Client: The target is a KTSC domain-containing protein from a Caulobacteraceae bacterium: MTDPKRVLENRASSSYIAEYSAPKIELADLDKLQQLRHLNLNKKIETKLQEIKKEYDELVELNDWNNFVDTFECRVECEVGQTYYLYEDISEDVRQFYPNGRKFLSIVHPDEFRIKYKYHGASKINSFGFFEKYN

The starting nanobody, numbered sequentially, is: QVQLQESGGGLVQAGGSLRLSCAASGTTFRLNGWGWYRQAPGKQREWVAGISRGGRTEYADFVKGRFTISRDNAKNTVFLQMNSLKPEDTAVYYCNRGGFPPGEALGPWGKGTQVTVSS

Predicted starting complex, target first:
């Protein structure tokens, strides 16, 4: 009357047994997949935020560089694609009239000056009109 | 060659406002800093305000808070908004390249525009 083995031995319902086991395995697998998806999505979001932060920092650096270059006198017309070298004359004579020295752009390479100016690097004007650090 | 055309001057009562314009040609306007200068009769020309290529501004102490320099690269024009004008602001006003940082102007002067402030 109560033979559970005959019920379990009825393999015509093997899809039922597989569905019973499969739903339980399937539920645990789905929960695990949802947890992994949330973790992977969070990692992708964090990676994207780091990329945006890097790009933001690069733009800030470009802006800071252009603000710095803007403090240098350019005694000739500035031209796209031209390399300019940044110098500061801190000699005693200049400081009498310019307490912080006199900063200027030149097309003359630092190796070509006999007089030692303080050298702040090189810059090139790109097609958008921004100074980029050169080297 | 660089050509500078200042305009917008005139006679105004003390406390009034004027907006000066300077149209520039013969130069790559957007790649230069620009400045406003003024010269009263019997006085040396003096720097008033400057604007960098990137839009940073500097002002002489005697105009700070009253004057605003601006630029329009599409129109090759630099402006000076002058508010709360005083009789001591009476002068011929000039624009030129190189007014940022404060220092020497970098080219020939235009005719300027007369600003007269009556008490």
């Amino acid at each position: 009357m109560t033979d559970p083995k005959r019920v379990l031995e009825n393999r015509a319902s093997s899809s039922y047994i597989a569905e019973y086991s499969a739903p339980k395995i399937e539920l645990a697998d789905l929960d695990k997949l949802q947890q992994l998806r949330h973790l992977n999505l969070n990692k992708k979001i964090e990676t994207k935020l780091q990329e945006i932060k890097k790009e933001y920092d690069e733009l800030v650096e470009l802006n800071d560089w252009n603000n710095f270059v803007d403090t240098f006198e350019c005694r000739v017309e500035c031209e796209v694609g031209q390399t300019y070298y940044l110098y500061e004359d801190i000699s005693e004579d200049v400081r009498q009239f310019y307490p912080n020295g006199r900063k200027f752009l030149s097309i003359v390479h630092p190796d070509e000056f006999r007089i030692k100016y303080k050298y702040h690097g090189a810059s090139k004007i790109n097609s958008f009109g921004f100074f980029e650090k050169y080297n | 060659q660089v050509q500078l055309q200042e305009s917008g001057g005139g006679l105004v009562q003390a406390g009034g406002s004027l907006r000066l314009s300077c149209a520039a040609s013969g130069t790559t306007f957007r790649l230069n800093g620009w400045g406003w200068y003024r010269q009263a009769p019997g006085k040396q020309r003096e720097w008033v305000a400057g604007i960098s290529r990137g839009g940073r501004t500097e002002y002489a102490d005697f105009v700070k808070g009253r004057f605003t320099i601006s630029r329009d690269n599409a129109k090759n024009t630099v402006f000076l908004q002058m508010n709360s004008l005083k009789p001591e602001d009476t002068a011929v006003y000039y624009c030129n390249r190189g007014g940022f940082p404060p220092g020497e102007a970098l080219g020939p002067w235009g005719k300027g525009t007369q600003v007269t402030v009556s008490s």

Consultant: All structures and binding outcomes here are computed predictions, not experimental measurements.

Client: What does N32H in the binder's CDR1 do?

Consultant: Its predicted effect is positive, and this design becomes the baseline. Asn32 only grazes target Glu77, whereas histidine packs against Glu77 and Cys78 and hydrogen-bonds to Glu77 and the Cys78 backbone. The larger polar ring seems to fit this stretch well, although binder Thr28 loses a hydrogen bond and binder Glu104 a salt bridge.

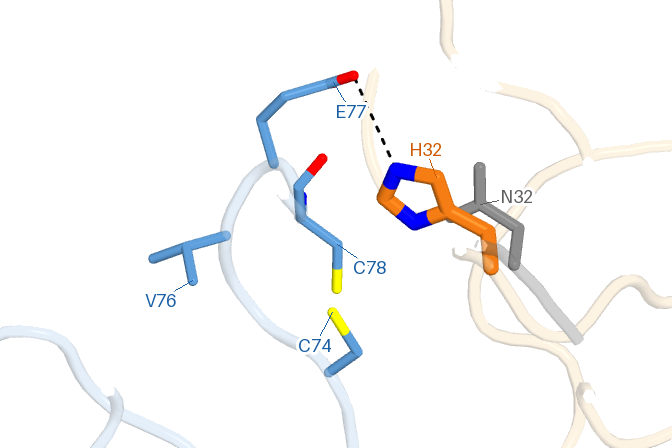
N32H, with the old side chain gray, the new one orange, and target Cys74, Val76, Glu77 and Cys78 blue. Here and below, any dashes link polar atoms that lie close in one sampled model; the description keeps to bonds found in a majority of the models.

Client: And P101R in CDR3?

Consultant: The predicted effect is strongly negative. Pro101 rests against target Thr71, Phe72 and Glu73; with arginine, the binder cannot be placed reliably. A compact, rigid ring probably suits this spot better than a long, charged chain.

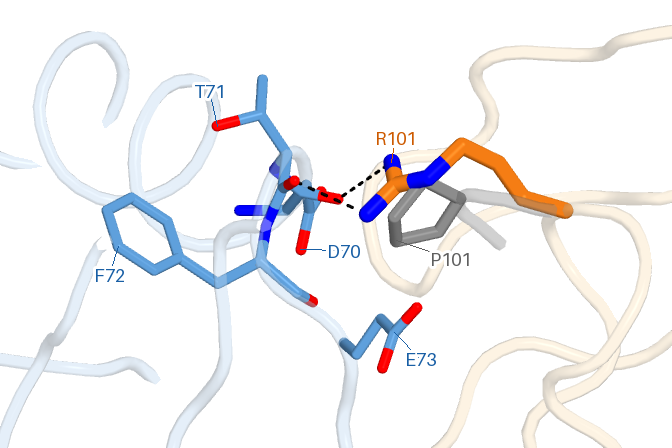
P101R beside target Thr71, Phe72 and Glu73.

Client: What about L31Q together with R56Q?

Consultant: The pair has a strongly negative predicted effect. In the baseline, Leu31 contacts target Cys78, Glu79 and Gly129, while binder Arg56 lies against target Asn67 and bonds to its backbone. The variant has no dependable pose. Making the leucine polar is a plausible cause, but neither mutation is isolated.

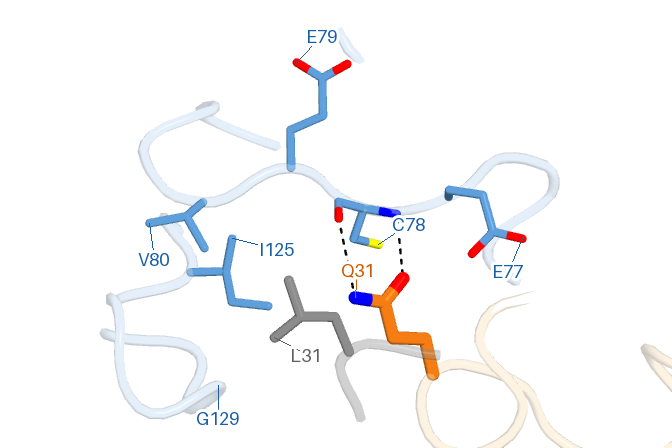
L31Q among target Cys78, Glu79, Ile125 and Gly129.

Client: How does R53F in CDR2 fare?

Consultant: The prediction is strongly negative. Arg53 forms a salt bridge with target Asp70, hydrogen-bonds to Asn66 and the Gly129 backbone, and leans on Phe131. Phenylalanine offers packing but none of those polar links, which may be why no convincing complex emerges.

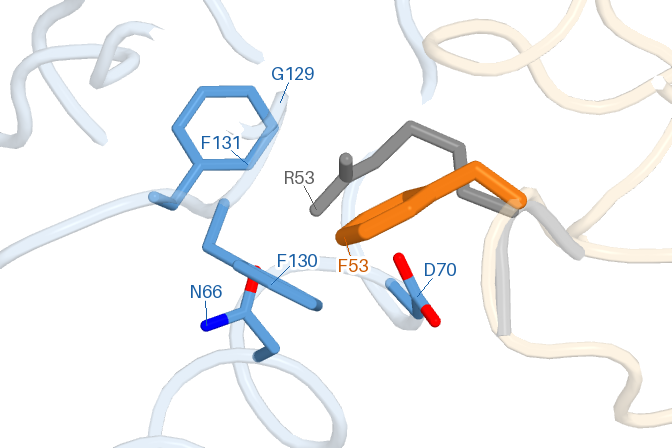
R53F, overlaid on the earlier pose, near target Asn66, Asp70 and Phe131.

Client: And its neighbor, with S52V?

Consultant: Its predicted effect is strongly negative too. Ser52 sits against target Asp70 and hydrogen-bonds to it. Valine leaves the pose uncertain, perhaps because it puts a branched, nonpolar group beside a carboxylate.

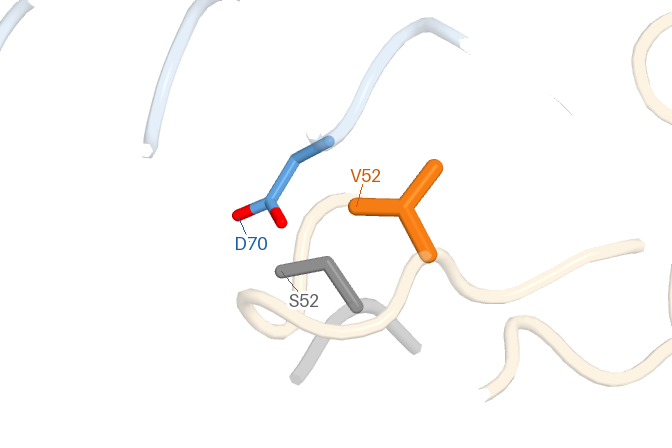
S52V next to target Asp70.

Client: What happens with T28N and P102L?

Consultant: Together their predicted effect is positive, and both join the baseline. Thr28 hardly reaches target Glu77, but asparagine bonds to it through both backbone and side chain, and also to the Cys78 backbone. Binder position 102 only brushes target Glu73 either way, while binder Leu31 gains packing with target Ile125. The new bonds suggest a role for Asn28, though the two contributions cannot be separated.

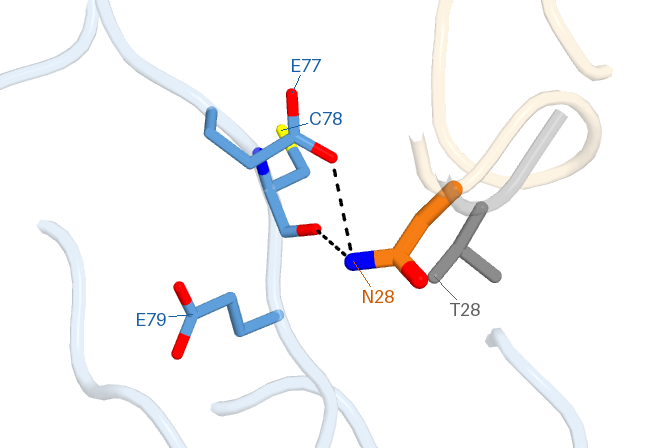
T28N alongside target Glu77, Cys78 and Glu79.

Client: Does R30M in CDR1 change anything?

Consultant: The predicted effect is neutral, so Arg30 stays. Its hydrogen bond to the target's Phe128 backbone gives way to faint contact with Phe128 and Gly129. That bond may be dispensable, or offset by new contacts from binder Arg53.

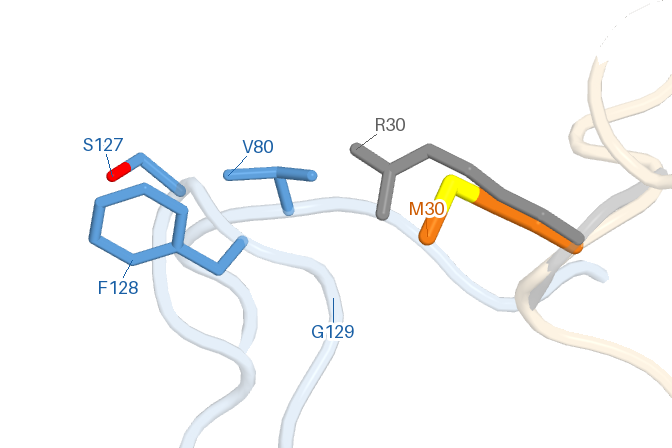
R30M near target Ser127, Phe128 and Gly129.

Client: What about L106G in CDR3?

Consultant: That has a negative predicted effect. Leu106 covers target Arg75 and Val76, whereas glycine scarcely meets Arg75. Binder His32 also loses its bond to target Glu77. A salt bridge from binder Glu104 to target Arg75 appears, but apparently does not compensate.

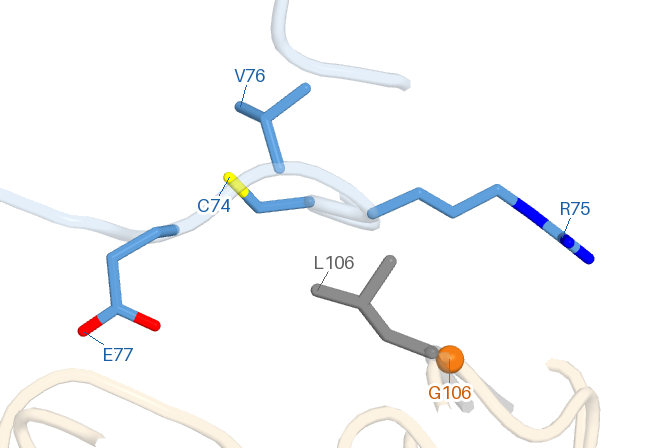
L106G opposite target Arg75 and Val76.

Client: And R56N in CDR2?

Consultant: The prediction is essentially unchanged, and the baseline stands. Arg56 bonds to the backbone of target Asn67, which the shorter asparagine only skims. That bond seems to matter little.

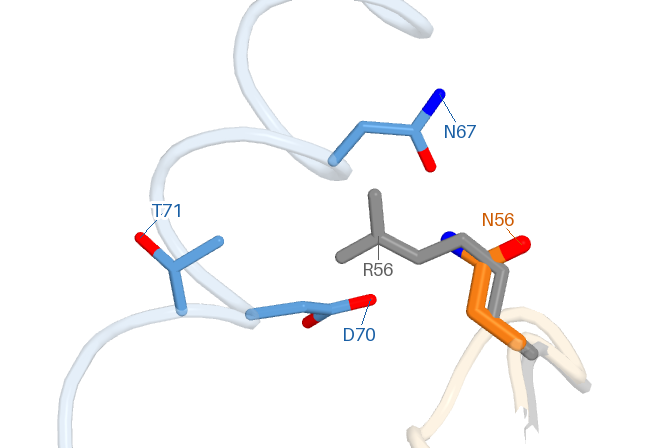
R56N with target Asn67, Asp70 and Thr71.

Client: How does G103N in CDR3 do?

Consultant: The predicted effect is strongly negative. Gly103 lightly touches target Glu73 and Arg102, and asparagine holds no consistent contact. Binder Glu104 now pairs with target Arg102 but also approaches the like-charged Glu73. The loop may need glycine's flexibility; contacts alone do not explain so large a drop.

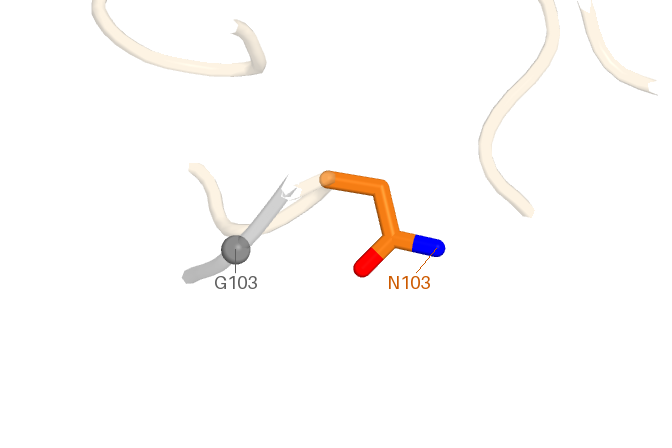
G103N, with the old binder overlaid on the new pose and no target residue close enough to draw.

Client: What does E104G do?

Consultant: It is strongly negative in the prediction. Glu104 has only marginal contact with target Glu73 and Arg102, and glycine adds a backbone bond to Glu73. However, binder Asn28, Leu31 and Ser52 each lose a contact, with target Glu77, Glu79 and Asp70 respectively. This suggests that a peripheral mutation can disturb how the other loops sit.

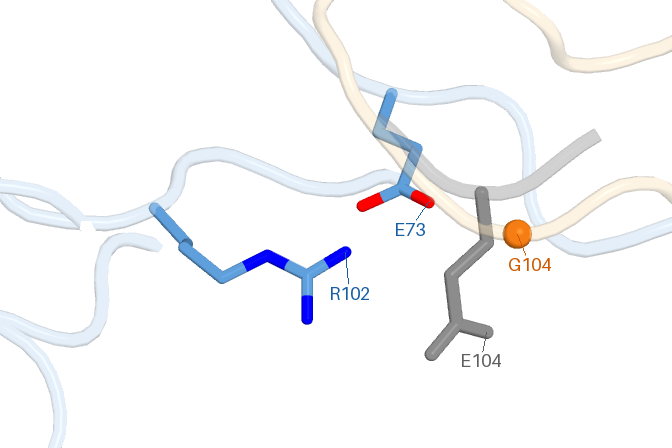
E104G near target Glu73 and Arg102.

Client: And R56F combined with L102R?

Consultant: Their predicted effect is neutral, and neither is kept. Phe56 packs against target Asn67 instead of bonding to its backbone. Arginine at binder position 102 grazes target Glu73, as leucine does, plus Tyr98. Both positions look tolerant, unless opposing effects cancel.

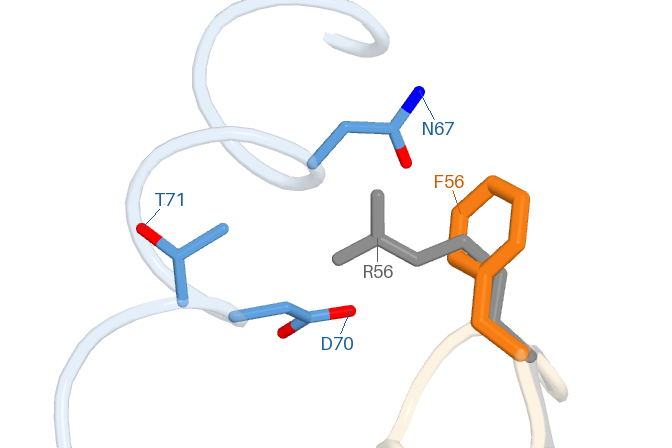
R56F beside target Asn67, Asp70 and Thr71.

Client: What about S52P?

Consultant: This design shows a strongly negative predicted effect. Ser52 nestles against target Asp70, and proline yields no trustworthy pose. It removes the hydroxyl and constrains the backbone, either of which could upset CDR2.

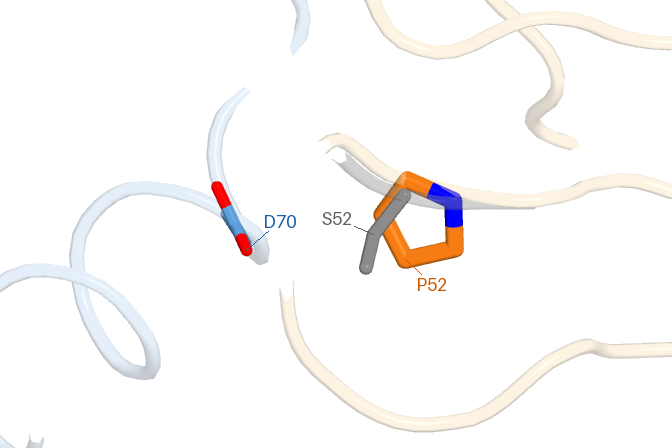
S52P, overlaid on the earlier pose, by target Asp70.

Client: How does R97T in CDR3 fare?

Consultant: Its predicted effect is negative. Arg97 makes a salt bridge with target Glu77, while the short, uncharged threonine keeps no stable target contact. Losing that charge pair is the likely cost.

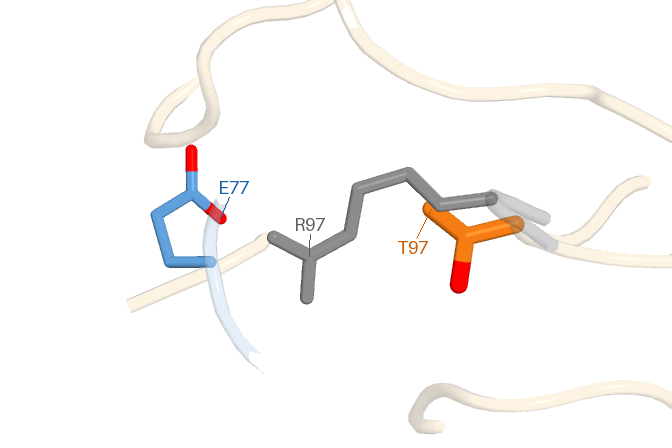
R97T and target Glu77.

Client: And R30Q?

Consultant: The predicted effect is neutral, leaving the baseline as it is. Glutamine gives up the bond to the target's Phe128 backbone and gains nothing. Together with R30M, this suggests that the bond contributes little.

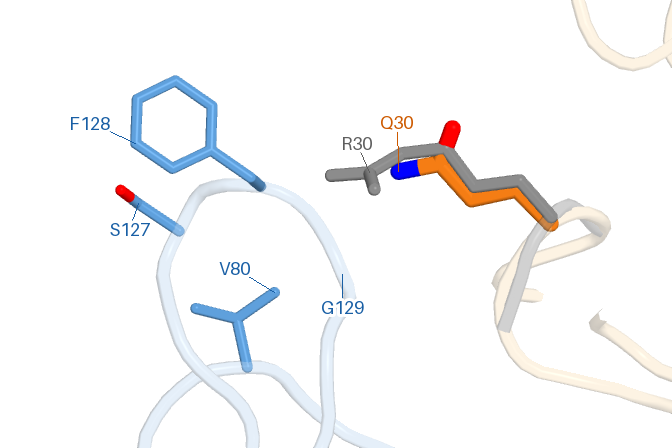
R30Q near target Ser127, Phe128 and Gly129.

Client: What happens with G54E and R97Y?

Consultant: The combined predicted effect is strongly negative, with no reliable pose. Gly54 lies at the edge of target Asp70, where glutamate could be repelled, and tyrosine cannot reproduce Arg97's salt bridge to target Glu77. Either or both could be responsible.

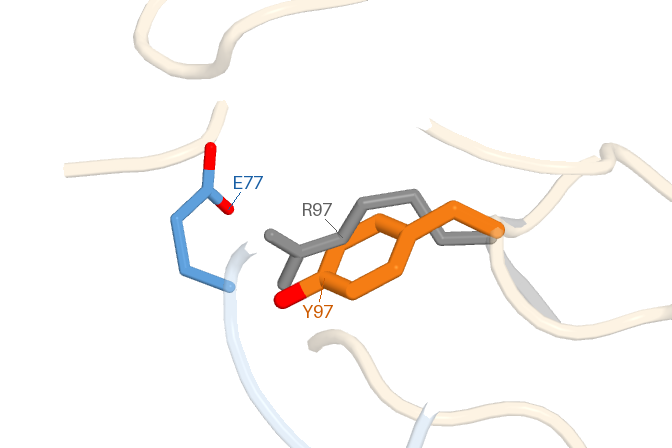
R97Y, overlaid on the earlier pose, with target Glu77.

Client: What about G54L in CDR2?

Consultant: The predicted effect is positive, and Leu54 enters the baseline. Where glycine hardly meets target Asp70, leucine packs against Asn66, Asn67 and Asp70, and its backbone bonds to Asp70. Covering this helical surface seems to outweigh losses nearby, including binder Arg53's salt bridge to Asp70, which gives way to a backbone hydrogen bond.

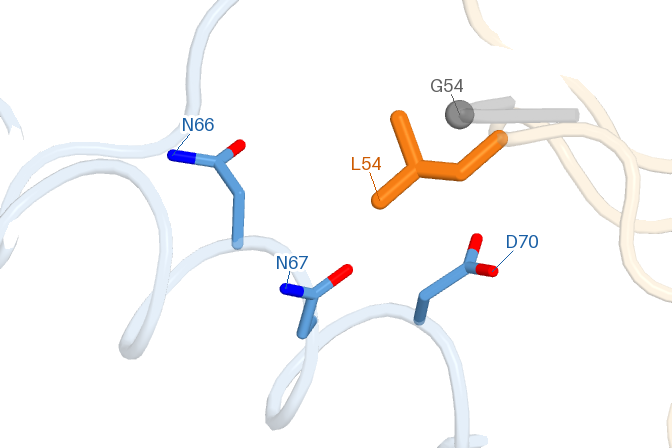
G54L beside target Asn66, Asn67 and Asp70.

Client: And S52R?

Consultant: That mutation's predicted effect is strongly negative. Arginine presses against target Asp70 without serine's hydrogen bond. Binder Arg53 regains its salt bridge, but binder Arg56 loses its contacts with target Asn67 and Asp70. Since valine and proline also fare poorly, this position probably needs a small, polar residue.

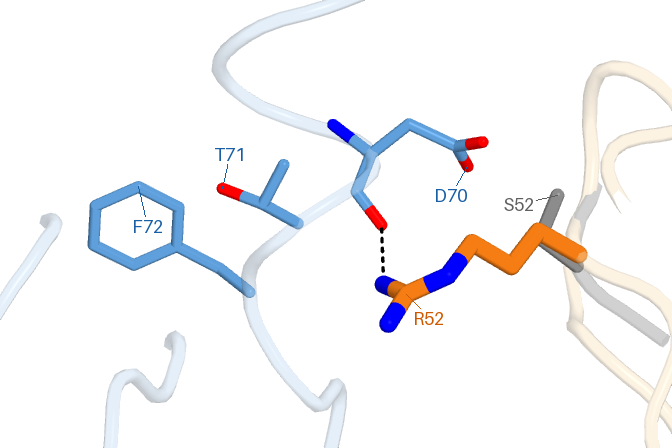
R52 in the S52R design, near target Asp70, Thr71 and Phe72.

Client: Which design is best overall?

Consultant: The one carrying T28N, N32H, G54L and P102L. It is predicted to be far better than the start, with moderate confidence in its interface: QVQLQESGGGLVQAGGSLRLSCAASGTNFRLHGWGWYRQAPGKQREWVAGISRLGRTEYADFVKGRFTISRDNAKNTVFLQMNSLKPEDTAVYYCNRGGFPLGEALGPWGKGTQVTVSS

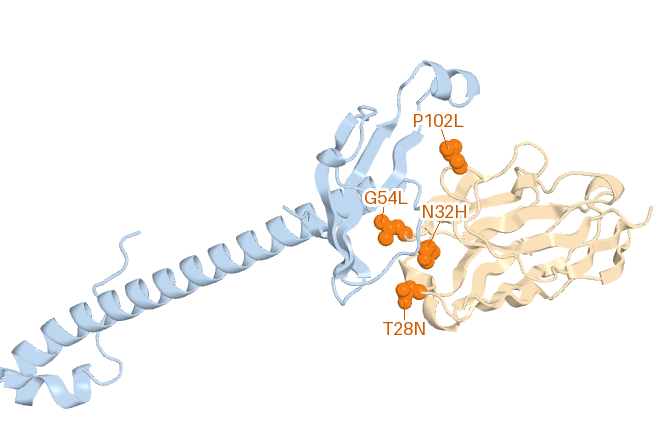
The final complex, with the target pale blue, the binder pale orange and side chains that differ from the start as orange spheres.

Client: So what does this target want from a binder?

Consultant: The predictions favor engaging two acidic sites. Around target Glu77 and Cys78, they favor hydrogen bonding from binder His32 and possibly Asn28, a positive charge at 97, and nonpolar packing from Leu106 and probably Leu31. Around target Asp70, they favor the binder's small, polar Ser52, arginine at 53 and leucine at 54.

In CDR3, they favor keeping Pro101, Gly103 and Glu104, while binder positions 30, 56 and perhaps 102 allow more variety. The changes to avoid are bulk or proline at 52, phenylalanine at 53, removing the charge at 97, and trimming 104 or 106 to glycine.